User: This nanobody is designed against a cyclin-like domain-containing protein from flowering plants (Mesangiospermae). How does it sit?

Target: MKILGEALKLCQPINSNSISVHRPRFCTLLQLNKSAQELAAHIGEVVINKCFCTRRNPISISAADIYLACQLEDKRKTQAEICKVTGLTEVTLCKVYKELQQCPP

Starting nanobody: EVQLVESGGGVVQPGGSLRLSCVASRIDFSNNDWAWYRQTPGNQRDWLATIFINGGPLYADSVKGRFTVSRDNAKNTVYLQMNSLRPEDTALYYCRDVNNGYWGQGTLVTVSS

This is the structural model for those sequences.
């Protein structure tokens, strides 16, 4: 019986290096300018520092950071476009983005 | 027509404080995210802070700890409390409806001795 791993769903910290590995590739594929890439990186740093512990997958965090950065830089990308590049489902991206919006100060 | 009106700008000495307001009309204020930006001549608008629909804030490193963004849904108003102002904070300050992309006309803040 594999109770321990499934029942505990351990919250593990995600460091900025894990997120930063994926972000440049996604930004290039989405053809984002430098300003949007830098803002996405900043959002990722804030998210890590605010204990975003329900999301351990750095790909998911990177995608949500990019989505918000695109909104703020008026370089809008649809969730579908970001999912195509990152491999996420739109359901997953939407959930992670809502959790990002609830990040405490 | 959608209208975003910033106010509260002015001249203040270094170390001083200002509170900016942005009143939105003819738009669904409560269901949107709102953001503040600033712009100096010859430069792009720099993002400063966002206040999400649920009231959670996000700040640029350059203003974190000095600026506080907030919202009052009953008044269709987003605020930027600016403390410990520095000469480099001198700029035209804009609010923005992040969801729809509308901009205000800006309010000028000058920090000088």
């Amino acid at each position: 019986m594999k109770i321990l791993g499934e029942a505990l769903k351990l919250c593990q910290p995600i460091n900025s290096n894990s997120i930063s590995v994926h972000r440049p590739r996604f930004c290039t594929l989405l053809q984002l300018n430098k300003s949007a890439q830098e803002l996405a990186a900043h959002i990722g740093e804030v998210v890590i520092n605010k204990c975003f512990c329900t999301r351990r997958n750095p790909i998911s965090i990177s995608a949500a950071d990019i989505y918000l950065a695109c909104q703020l830089e008026d370089k809008r990308k649809t969730q579908a476009e970001i999912c195509k590049v990152t491999g996420l489902t739109e359901v997953t991206l939407c959930k992670v983005y809502k959790e990002l919006q609830q990040c405490p100060p | 027509e959608v209208q975003l009106v910033e106010s509260g700008g002015g001249v203040v000495q270094p170390g001083g404080s200002l509170r900016l307001s942005c009143v939105a009309s003819r738009i669904d204020f409560s269901n949107n995210d709102w953001a503040w930006y600033r712009q100096t001549p010859g430069n792009q608008r720099d993002w400063l802070a966002t206040i999400f629909i649920n009231g959670g804030p996000l700040y640029a490193d350059s203003v974190k700890g000095r600026f506080t963004v907030s919202r009052d849904n009953a008044k269709n108003t987003v605020y930027l409390q600016m403390n410990s102002l520095r000469p480099e904070d001198t700029a035209l300050y804009y609010c923005r409806d992040v969801n729809n992309g509308y901009w205000g006309q800006g309010t000028l803040v000058t920090v000088s001795s």

Reply: Every structure and binding effect here is computed, with nothing measured experimentally. Numbering is sequential along each chain, without an antibody scheme.

CDR1 and CDR2 meet the target's C-terminal stretch, around Q101 to P105. Framework W47 rests on target L39, H42 and L72, while CDR3 reaches target Q71 to R76. This design is our first baseline.

User: Binder N99 hydrogen-bonds through its backbone to target R76. Is N99M likely to harm binding?

Reply: Yes, it is likely harmful, and no reliable pose emerges. Methionine keeps the backbone, so that bond alone doesn't explain the loss.

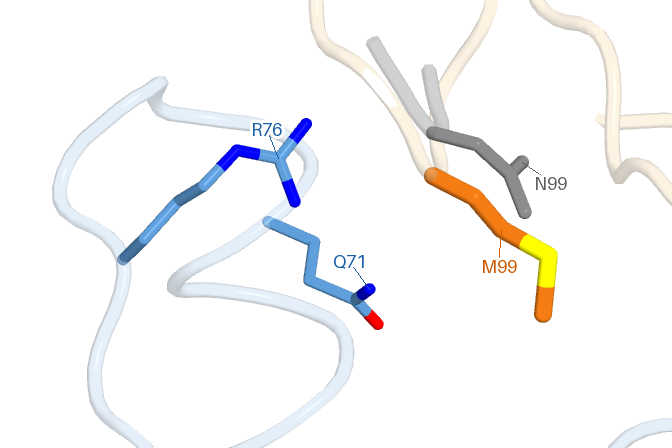
N99M near target Q71 and R76, with the old side chain gray, the new one orange and target residues blue. Here and below, any dashes link polar atoms that lie close in one sampled model; some don't hold up in repeat predictions, and the text doesn't count them.

User: Binder R96 salt-bridges to target D74 and hydrogen-bonds to the backbone of Q71 and L72, though it lies near the positive R76. What does R96V do to affinity?

Reply: It sharply reduces predicted affinity, leaving the pose uncertain. Short, uncharged valine presumably cannot replace those polar anchors.

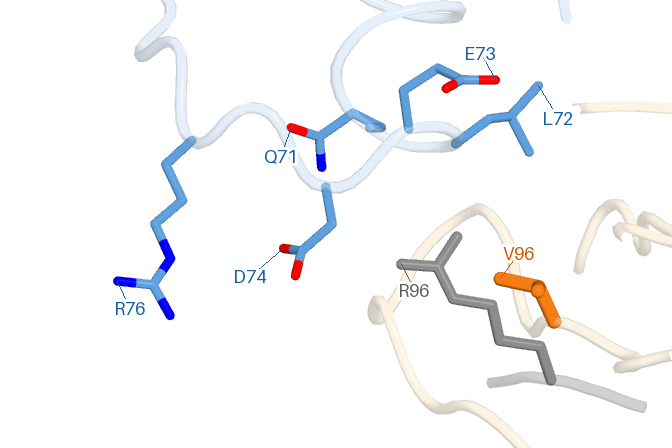
R96V near target Q71 to D74 and R76.

User: Binder N54 rests against target Q102. Is N54V predicted to strengthen or weaken binding?

Reply: To weaken it greatly, with no dependable pose. Branched valine may suit this loop's backbone shape poorly.

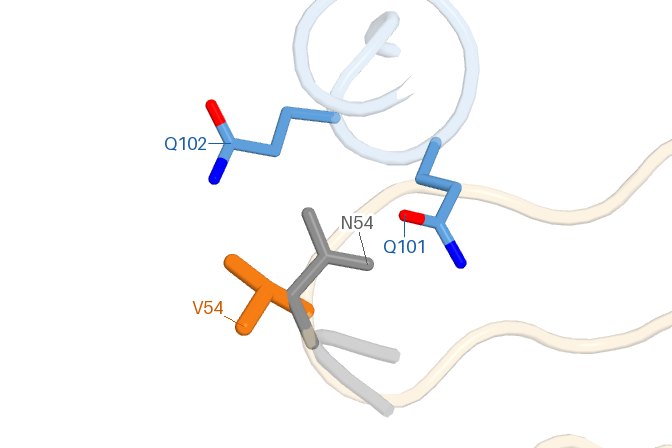
N54V beside target Q101 and Q102.

User: Binder F52 contacts target L68 and Q101. Is binding diminished with F52L?

Reply: Yes, predicted binding falls steeply, and the placement is unreliable. This baseline may depend on the ring's bulk to stay seated.

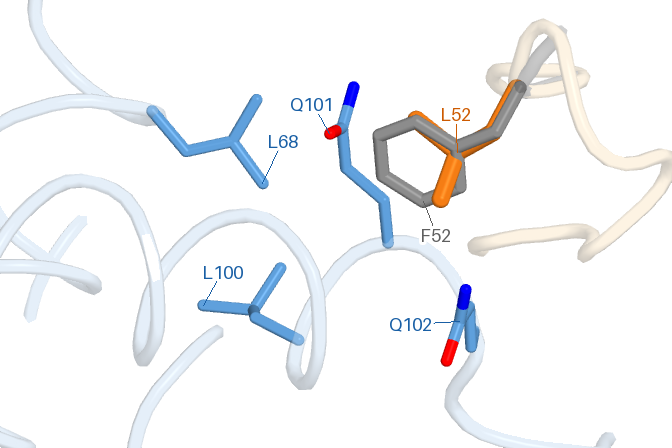
F52L, overlaid on the earlier pose, near target L68 and L100 to Q102.

User: Binder D33 hydrogen-bonds to target Q101. Is D33N likely to be harmful?

Reply: No, it is likely very beneficial, and this candidate becomes the baseline. N33 keeps the bond and also packs against Q101, while binder N54 gains a hydrogen bond to target Q102. A neutral amide probably costs less to bury than a charge, and can both donate and accept hydrogen bonds.

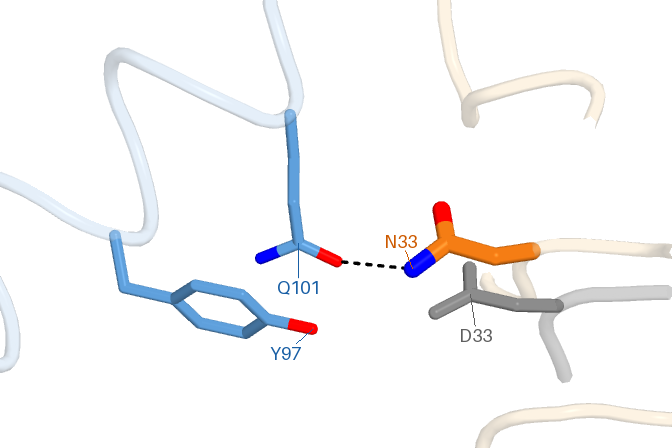
D33N beside target Y97 and Q101.

User: With binder N54 now both touching and hydrogen-bonding to target Q102, how does N54Y affect affinity?

Reply: Predicted affinity drops a long way. Tyrosine still touches Q102 but loses the bond. As with valine, the loop may accommodate a bulkier residue poorly.

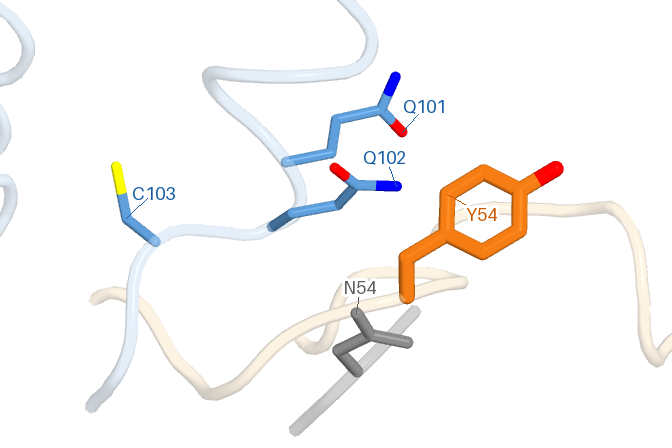
N54Y beside target Q101 to C103.

User: Binder G55 only grazes target P105. Should G55M strengthen or weaken binding?

Reply: It is predicted to weaken it severely, and no trustworthy pose remains. The loop may need glycine's flexibility or lack room for a side chain.

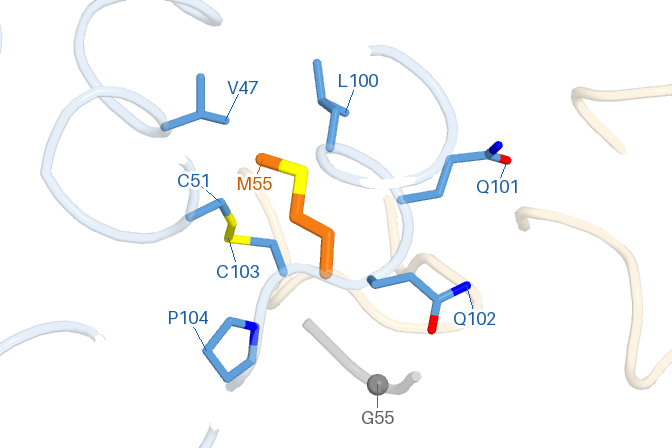
G55M, overlaid on the earlier pose, near target V47, C51 and L100 to P104.

User: Binder I53 leans on target Q101. Does I53S diminish binding?

Reply: Yes, in the prediction. Serine hardly reaches Q101, and binder N54 trades its hydrogen bond to target Q102 for one to the Q101 backbone. Isoleucine's larger surface probably helps seat the loop.

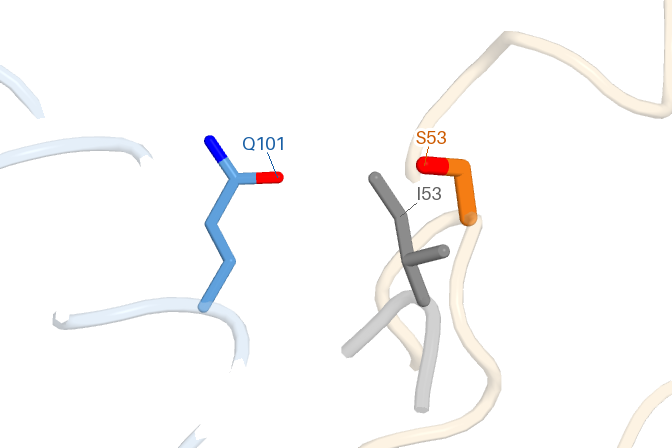
I53S beside target Q101.

User: Binder P57 lies against target P105. Is P57W likely to hurt?

Reply: Yes, it likely hurts binding. Tryptophan still contacts P105, but binder N54 loses its hydrogen bond to target Q102. Proline's rigidity may help hold the loop's shape.

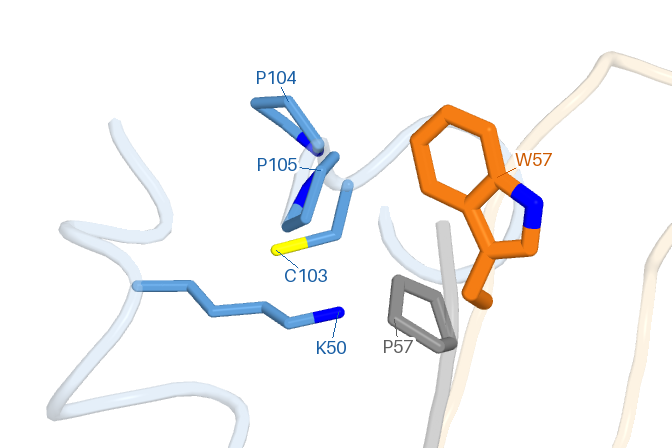
P57W near target K50 and C103 to P105.

User: In the N33 baseline, binder F52 touches target L68, L100 and Q101. What does F52L do to affinity here?

Reply: It raises predicted affinity and is carried forward. Leucine keeps only the L100 contact, but binder N33 gains a hydrogen bond to target Y97. Binder N54 exchanges its earlier Q102 bond for a backbone-to-backbone one with target Q101.

The same mutation fares badly alongside D33, so its effect depends on position 33. Perhaps the smaller side chain lets the loop settle once N33 secures it.

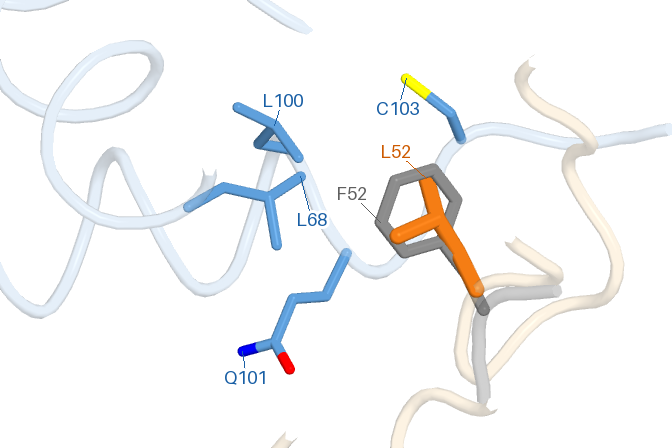
F52L near target L68, L100, Q101 and C103.

User: Binder P57 still rests on target P105. Is P57D expected to strengthen or weaken binding?

Reply: To weaken it greatly. Aspartate leaves P105 and only brushes target V46 and K50, while binder T50 picks up target L72. Losing both proline's rigidity and its packing could explain why this is so costly.

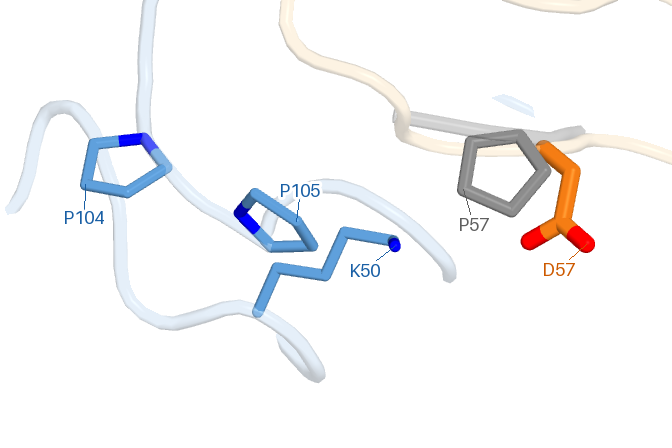
P57D near target K50, P104 and P105.

User: Binder L58 sits against target V46. Is binding diminished with L58T?

Reply: Yes, heavily in the model, which cannot place the binder with confidence. Threonine is probably too short and polar for this hydrophobic helix face.

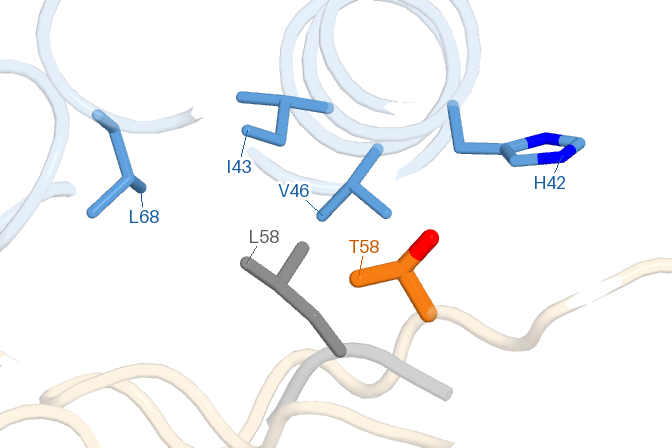
L58T near target H42, I43, V46 and L68.

User: Binder G56 forms a backbone-to-backbone hydrogen bond with target C103. Is G56L likely to be harmful?

Reply: Yes, likely very harmful. Leucine contacts the target's V46, K50 and F52, but the C103 bond disappears. Binder T50 and N54 gain contacts with target L72 and Q101, respectively, while binder N33 loses its bond to target Y97 and binder L52 leaves target L100. The added bulk seems to displace the loop, outweighing the new packing.

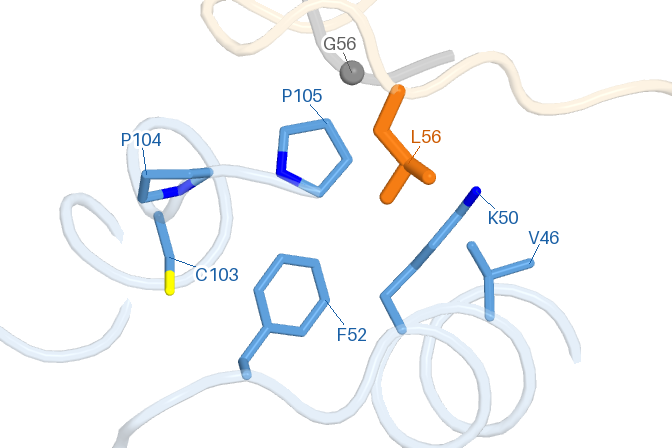
G56L near target V46, K50, F52 and C103 to P105.

User: Binder N54 now hydrogen-bonds to the backbone of target Q101 and Q102, and packs on Q102. What does N54G do to affinity?

Reply: It raises predicted affinity, giving a new baseline. Glycine gives up the Q102 contacts but keeps the Q101 backbone bond, and binder N99 gains a hydrogen bond to Q101. Backbone shape may matter most here, since glycine, and to a lesser degree asparagine, adopts turn angles that valine and tyrosine resist.

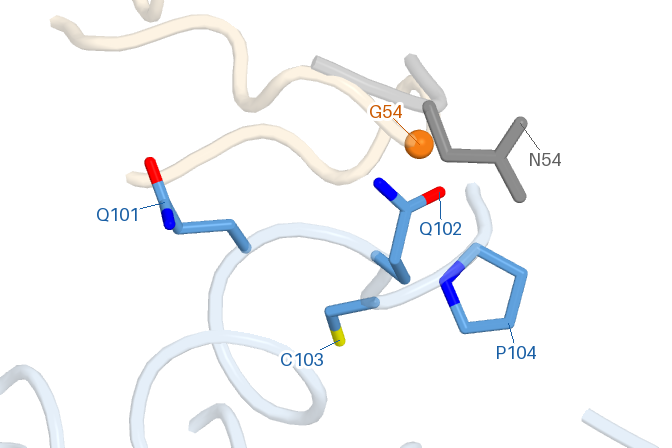
N54G beside target Q101 to P104.

User: Binder L52 contacts target L100. Would the reversal, L52F, strengthen or weaken binding?

Reply: Neither; predicted binding stays about the same, so the baseline keeps leucine. The ring reaches target V47, L68, L100, Q101 and C103 without a net gain. With N33 and G54 present, either hydrophobic residue seems adequate.

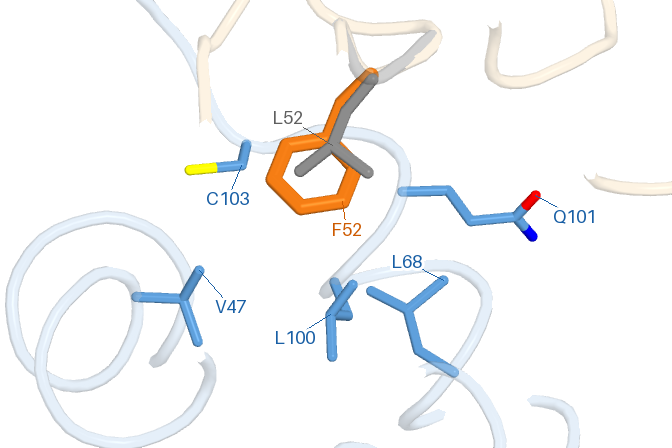
L52F near target V47, L68, L100, Q101 and C103.

User: Binder V98 touches target L72, and its backbone hydrogen-bonds to target R76. Does V98Q diminish binding?

Reply: Yes, predicted binding is diminished. Glutamine keeps the L72 contact and bonds to the target's Q71 backbone, but the R76 bond goes. Binder T50 gains target L72, while binder W47, L52 and P57 lose target H42, L100 and P105, respectively. The longer side chain may shift the whole nanobody.

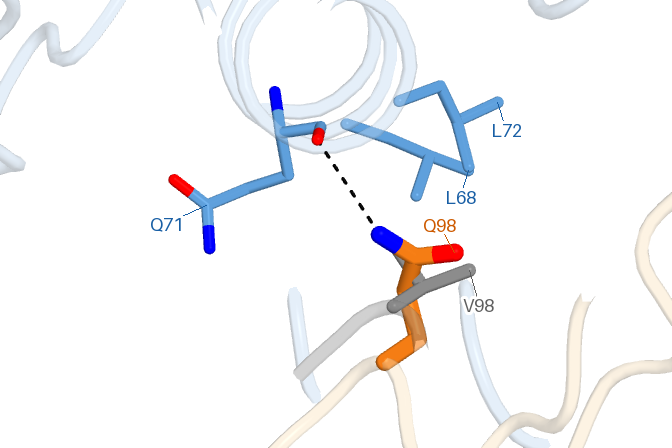
V98Q near target L68, Q71 and L72.

User: Which design comes out best?

Reply: The one combining D33N, F52L and N54G. It has a confidently modelled interface and is predicted to bind far better than the start.

Final nanobody: EVQLVESGGGVVQPGGSLRLSCVASRIDFSNNNWAWYRQTPGNQRDWLATILIGGGPLYADSVKGRFTVSRDNAKNTVYLQMNSLRPEDTALYYCRDVNNGYWGQGTLVTVSS

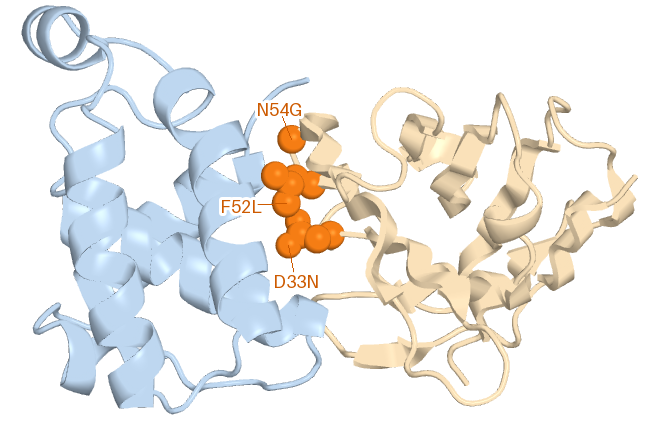
The final complex, with the target pale blue, the binder pale orange and side chains changed from the start as orange spheres.

User: What does this target want from a binder?

Reply: The predictions favor a neutral amide at binder position 33 and isoleucine at 53, both against target Q101. They favor glycines at 54 to 56, in a loop that pairs with the backbone of target Q101 and C103, followed by P57 against target P105.

Hydrophobic packing comes from binder L58 on target I43 and V46, compact V98 on target L72, and leucine or phenylalanine at 52 on target L100, with leucine favored only after D33N. Binder R96 anchors to target D74 and the nearby backbone, and N99 bonds to target Q101. Binder Y37, W47 and Y59 also make contacts, though no candidate tests them.

The predictions argue against aspartate at 33 or 57, bulk at 54 to 57, small polar residues at 53 or 58, longer side chains at 98 or 99, and removing R96. Extra contacts offer little when they disturb those already in place.